The target is a polymerase nucleotidyl transferase domain-containing protein.

Target sequence: MIDKTAIRDKVVRRFLAEKMDIIVSKFNSEKLTLFGSHAWGTPTDESDIDLIIVSDVFNGQKFTGRMAQFLKEVWFSEHIDAICYTPEEFDRKKRENDTVNKAAKNGISII

Starting minibinder: GIIITVKEFREKMKEVKIPKKEVKKSPELSYILHVIKNPDLFEDDAEIDFEIIFEDPIKELEELKKNVSEDKKKEVDKMIEVLKKILNQ

Backbone model:
Amino acid sequence: MIDKTAIRDKVVRRFLAEKMDIIVSKFNSEKLTLFGSHAWGTPTDESDIDLIIVSDVFNGQKFTGRMAQFLKEVWFSEHIDAICYTPEEFDRKKRENDTVNKAAKNGISII
Amino acid sequence: GIIITVKEFREKMKEVKIPKKEVKKSPELSYILHVIKNPDLFEDDAEIDFEIIFEDPIKELEELKKNVSEDKKKEVDKMIEVLKKILNQ
Repeated sequence: MIDKTAIRDKVVRRFLAEKMDIIVSKFNSEKLTLFGSHAWGTPTDESDIDLIIVSDVFNGQKFTGRMAQFLKEVWFSEHIDAICYTPEEFDRKKRENDTVNKAAKNGISII
Repeated sequence: GIIITVKEFREKMKEVKIPKKEVKKSPELSYILHVIKNPDLFEDDAEIDFEIIFEDPIKELEELKKNVSEDKKKEVDKMIEVLKKILNQ
């Protein structure tokens, strides 16, 4: 069950209402985390929706190509910043990268 | 494919004042902005394969140029020149 009740940001709620089915079906996401200003800050009209997507489907794909695929498949009227990891990469990056560590600790788990 | 590093791409783009609002309206061009503004996430030695990531970014920029203010057209032209050099066009 995907629980969206913790998300009060109306832009994020609209994004999830429109795109969650595509994210689940196309990317088989094990984890979807909202971070950045829409999760813990004061978003503006220029703020990206910052996401971490964790899935085994990214195995064998170069990191730099995964966001391009995600943006193409999950295009939305507001800007998306989607960081795409395999589960193994996410486990490593949350220990090694301050941005990913903060997202893992303080982000909103959507999946 | 046509491959450069993230470091090399940022260097080529460092003098461009990217028109962020307009670039964000294109999925293909938005990728450029994400690479440039996220140094913690896009490491210098990561590789960008322009043939995999982009279909026709110069055409996208030419179309975008029609819809920006005159001062921003100069910056769009800088982006086009960088991409032409990378793509050998």

Every structure and binding effect described here was computed rather than measured.

## Candidate 1

On the starting binder, Asn38Phe was predicted to tighten binding. This loop asparagine had only grazed the target's Asp81, whereas phenylalanine lay against both Asp81 and Phe35, probably filling space the smaller amide left open. The binder's Tyr31 and His34 also reached target Leu71, and its Lys37 gained a salt bridge to target Asp50. This design became the parent.

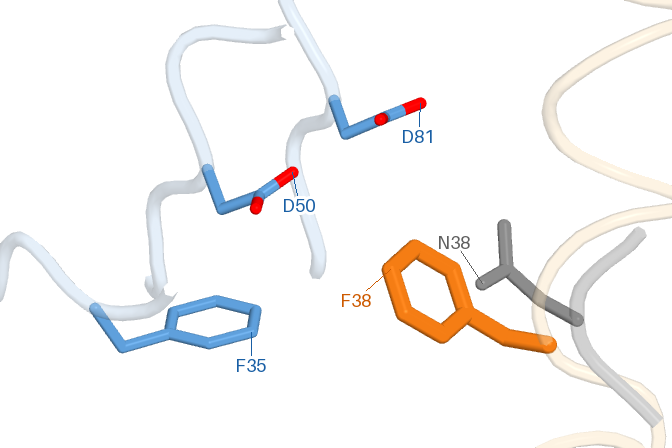
Asn38Phe beside target Phe35, Asp50 and Asp81, with the old side chain gray, the new one orange and target residues blue. Only one of the repeated predictions is pictured each time, with dashes for its possible hydrogen bonds; some don't hold up in repeat predictions, and the text doesn't count them.

## Candidate 2

With Ser26Lys + Tyr31Gln in place, predicted binding fell far below the parent's. Loop residue Ser26 had merely brushed target Trp75, but Tyr31, on helix 3, had covered target Thr64, Met67, Ala68 and Leu71 and hydrogen-bonded to the Thr64 backbone. I suspect the lost ring, although no reliable complex emerged and the substitutions were not separated. Neither was kept.

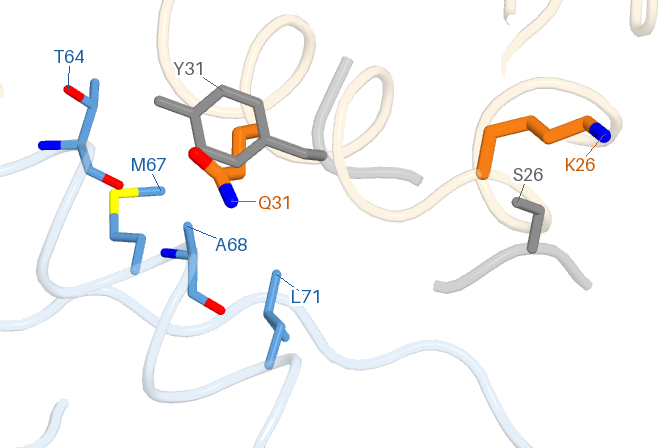
Ser26Lys + Tyr31Gln with target Thr64, Met67, Ala68 and Leu71.

## Candidate 3

My reading of the prediction was that Lys21Ala weakened binding. The helix 2 lysine had rested against target Glu46, while alanine, presumably too short, found no lasting partner. Binder Ile53 also lost its backbone hydrogen bond to target Lys72. The parent stayed.

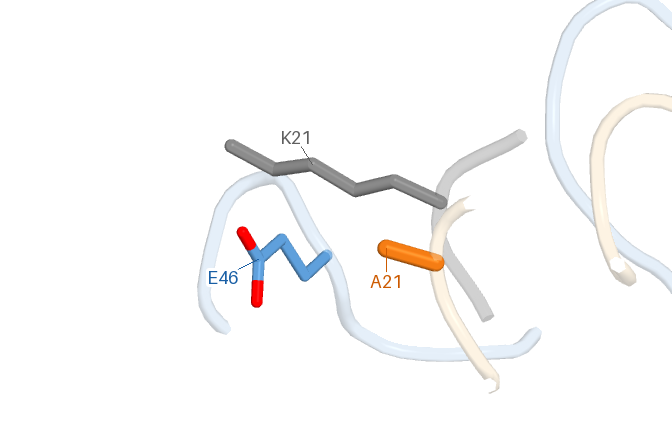
Lys21Ala next to target Glu46.

## Candidate 4

Modelling Lys21Arg + Glu47Gln suggested poorer binding. Arginine added a salt bridge to target Glu46, but on strand 2, glutamine reduced the salt bridge with target Lys62 to a hydrogen bond. Binder Phe38 also left target Phe35. These losses may have outweighed the new ion pair, and both substitutions were dropped.

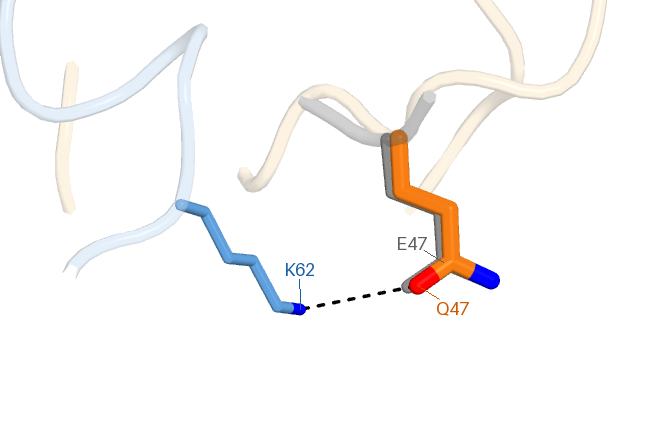
Glu47Gln next to target Lys62.

## Candidate 5

Val23Ile + Lys37Ala was notable for sharply impairing predicted binding, and was discarded. Val23, on helix 2, had made no persistent contact, whereas Lys37, on helix 3, had paired with the target's Asp48, Asp50 and Asp81. Removing a positive charge from that acidic cluster seemed the likelier cause, though there was no trustworthy structure to check.

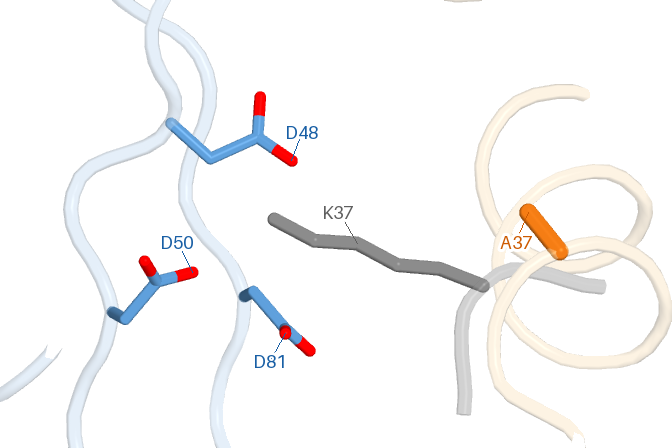
Lys37Ala with target Asp48, Asp50 and Asp81.

## Candidate 6

As for Lys24Arg + Tyr31Leu + Ile48Val, the prediction was looser binding. Arg24 preserved the lysine's contacts with target Glu46, Asp48 and His79, and position 48 still only skimmed target Thr64. Leu31 retained target Ala68 and Leu71 but gave up Met67 and Thr64, including the hydrogen bond, so the missing ring and hydroxyl plausibly mattered. The parent stood.

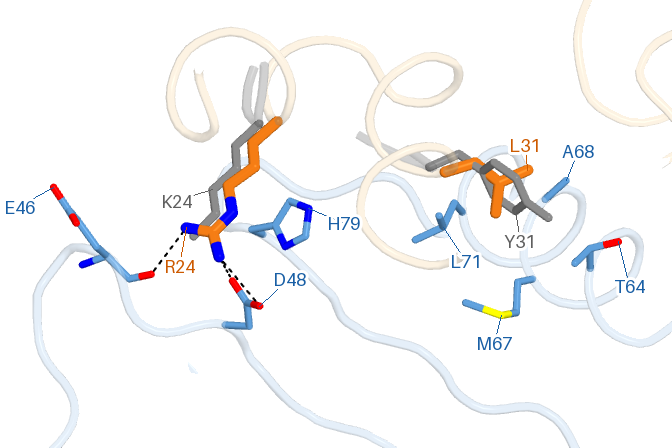
Lys24Arg + Tyr31Leu among target Glu46, Asp48, Thr64, Met67, Ala68, Leu71 and His79.

## Candidate 7

Carrying Leu33Met, the binder was predicted to underperform the parent, which was retained. Leu33, on helix 3, had hardly met target His79, and the variant could not be placed with confidence. The contacts did not explain this result.

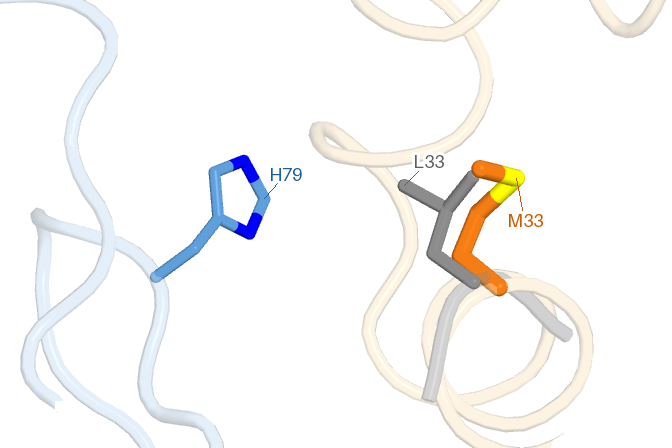
Leu33Met near target His79.

## Candidate 8

I took from the calculation that Lys25Phe + Ser30Asp + Phe42Met greatly weakened binding. No dependable arrangement emerged, and the set was dropped. Lys25 and Ser30 had made only glancing contacts around target Trp75, while loop residue Phe42 had nestled against target Phe63, Thr64 and Met67. Flexible methionine may have replaced that ring poorly, but either charge change could also have hurt.

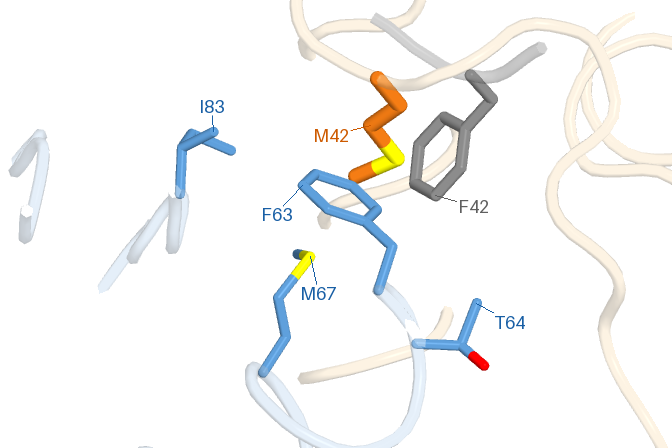
Phe42Met with target Phe63, Thr64, Met67 and Ile83.

## Candidate 9

Modelling His34Lys pointed to much poorer binding. From helix 3, histidine had contacted the target's Met67, Leu71 and His79 and hydrogen-bonded to its Asp81 and Ile80 backbone. A long, charged side chain may fit badly in this partly hydrophobic site, although lysine's placement remained uncertain. The parent was kept.

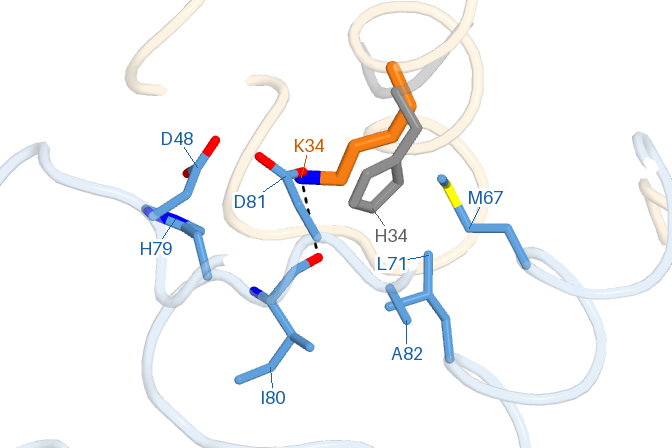
His34Lys among target Met67, Leu71, His79, Ile80 and Asp81.

## Candidate 10

Asp40Leu + Phe42Met deserved a look for its steep drop in predicted binding. Loop residue Asp40 had hydrogen-bonded to target Asn97 and Thr99, which a leucine side chain cannot do, and the Phe42 ring was again missing. Either loss could have mattered, and no convincing complex was available to inspect. Neither substitution went forward.

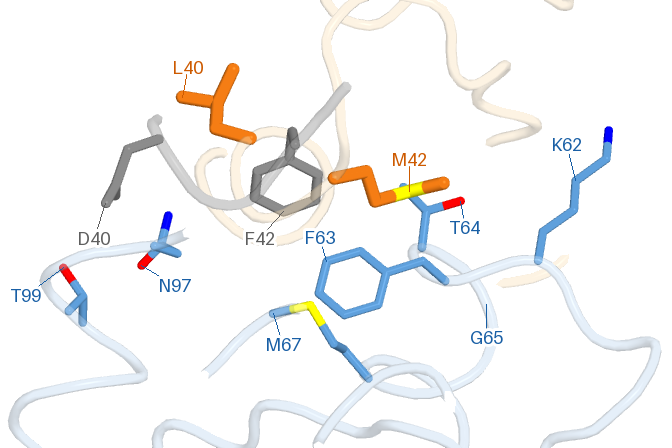
Asp40Leu + Phe42Met, laid onto the parent's pose, beside target Phe63, Thr64, Met67, Asn97 and Thr99.

## Candidate 11

For Pro27Lys + His34Ser, the prediction was much tighter binding. In the loop, Lys27 kept proline's contact with target Trp75 and extended to Lys72. Ser34 gave up target Leu71 and Ile80 but stayed against Met67 and hydrogen-bonded to His79 and Asp81. A small polar residue may have let the binder seat more closely, since its Leu41 now reached target Thr99 and its Phe42 reached target Ile83. Neither substitution could be credited alone, and both entered the new parent.

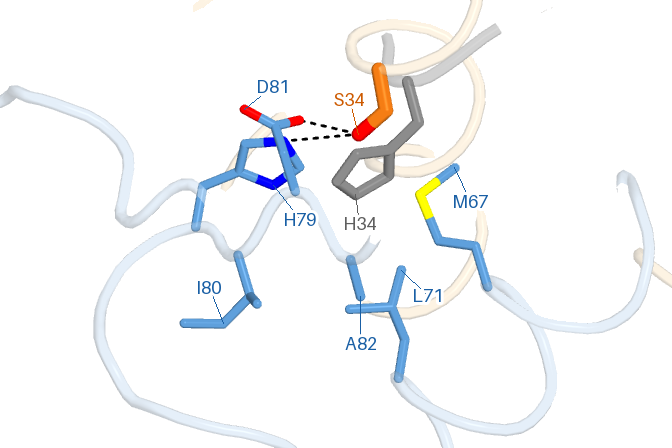
His34Ser among target Met67, Leu71, His79, Ile80 and Asp81.

## Candidate 12

With Lys27Ala in place, predicted binding roughly matched that of the parent, which stayed. Alanine held target Trp75 but lost Lys72, while binder Lys20 and Lys24 gained salt bridges to target Asp48 and Glu78, respectively. Lys27 thus looked dispensable, suggesting that the preceding gain came from Ser34, from removing the proline, or both.

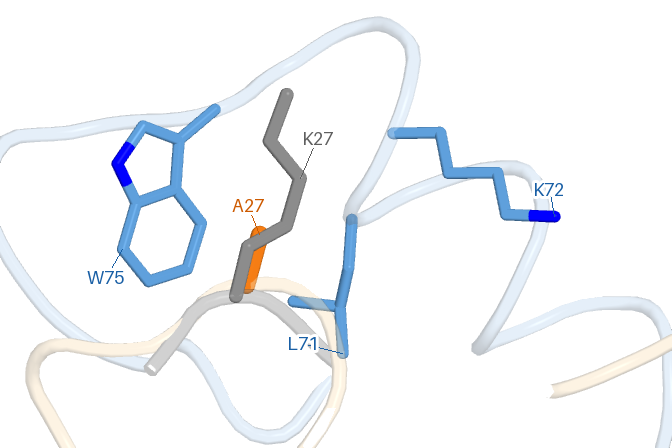
Lys27Ala beside target Leu71, Lys72 and Trp75.

## Candidate 13

As I read the model, Lys27Pro + Ser34Tyr + Lys37Ala weakened binding severely. Tyrosine may have crowded serine's site by target Met67, His79 and Asp81, while alanine again left the target's aspartates without their lysine partner. With proline also restored and no credible bound structure, the causes could not be separated. The set was discarded.

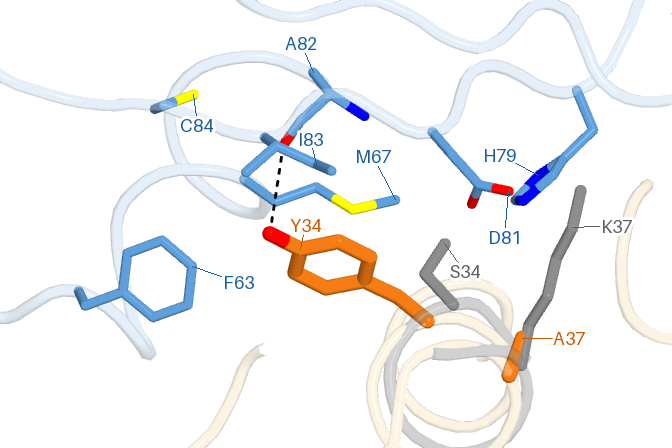
Ser34Tyr + Lys37Ala with target Phe63, Met67, His79, Asp81 and Ile83.

## Candidate 14

Calculations on Ser30Ala + Phe42Leu indicated far poorer binding. Ala30 settled against target Trp75 but lacked serine's hydroxyl, and Leu42 kept target Phe63 and Met67 but lost Ile83. Binder Ser34 also slipped off target Met67. Leucine may have been too small for the hydrophobic patch, though its effect was not isolated. Despite new contacts from binder Phe38 and Leu41, the parent stood.

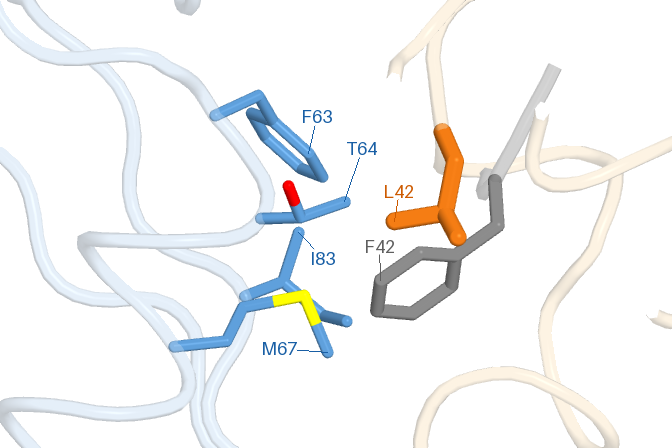
Phe42Leu with target Phe63, Thr64, Met67 and Ile83.

## Candidate 15

Ile4Met + Ser26Ala + Leu41Ile was notable for improving predicted binding. Position 4, on strand 1, still had no stable target contact, and position 26 still only brushed target Trp75. Ile41 kept leucine's contacts with target Ile83 and Thr99 and added Phe63 and Val100, so its branching may have suited that surface better. Binder Lys24 also gained a salt bridge to target Glu78 and a backbone hydrogen bond to target His79. The contributions were not isolated, and all three substitutions passed into the parent.

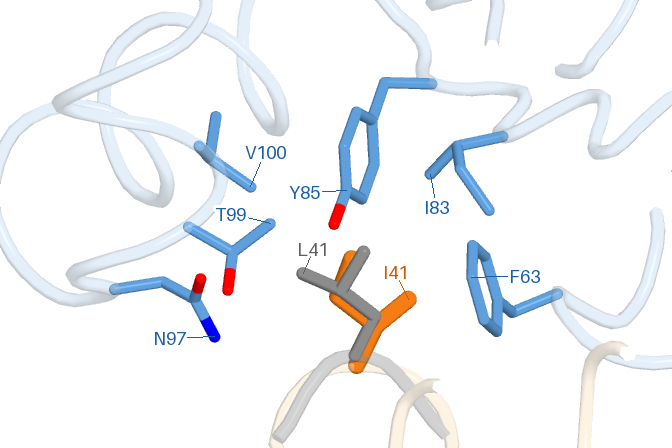
Leu41Ile among target Phe63, Ile83, Thr99 and Val100.

## Candidate 16

Turning to Tyr31Glu + Lys37Ala + Ile41Leu, the prediction was far looser binding, with no well-defined complex. The set exchanged the ring over target Met67 and Ala68 for a carboxylate, removed the charge facing the target's aspartates, and restored leucine at position 41. Any of these could have contributed, and none was kept.

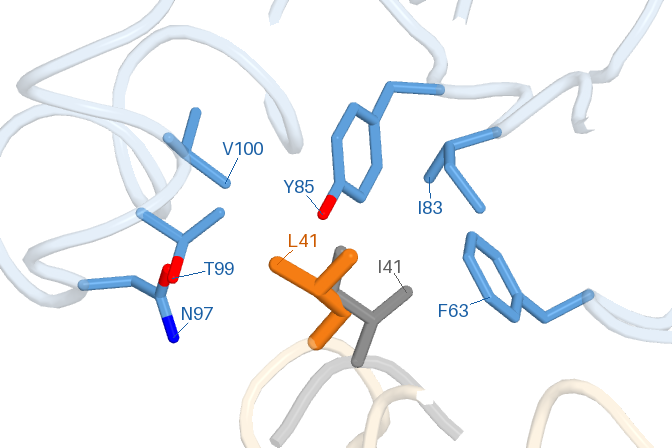
Ile41Leu among target Phe63, Ile83, Thr99 and Val100.

## The best design and what the target wants

Candidate 15 was best overall, with far better predicted binding than the start and a confidently modelled interface. It carried Ile4Met + Ser26Ala + Pro27Lys + His34Ser + Asn38Phe + Leu41Ile.

Final sequence: GIIMTVKEFREKMKEVKIPKKEVKKAKELSYILSVIKFPDIFEDDAEIDFEIIFEDPIKELEELKKNVSEDKKKEVDKMIEVLKKILNQ

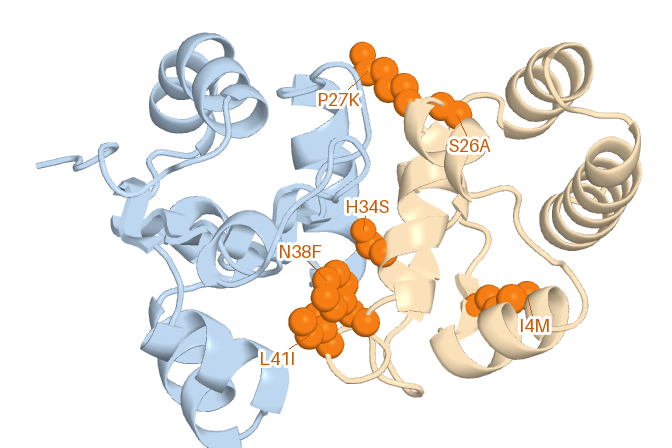
The final complex, with the target pale blue, the binder pale orange and side chains that differ from the start as orange spheres.

The predictions favored a hydrophobic binder loop, with Phe38, Ile41 and Phe42 spread over the target's Phe35, Phe63, Met67, Ile83, Thr99 and Val100. Of these, only Phe38 was established by a single substitution. On helix 3, they favored Tyr31 for its ring and hydrogen bond at target Thr64, a small polar residue at 34 facing target His79 and Asp81, and Lys37 against target Asp48, Asp50 and Asp81. Around this core they favored complementary charges, with binder Lys21 and Lys24 facing target Glu46, Asp48 and Glu78, and binder Glu47 facing target Lys62. Position 27 accepted lysine or alanine.

The predictions argued directly against Ala21, Met33 and Lys34 in the binder. On the less direct evidence of combined substitutions, they also disfavored tyrosine at 34 and replacing Tyr31, Lys37, Asp40 or Phe42.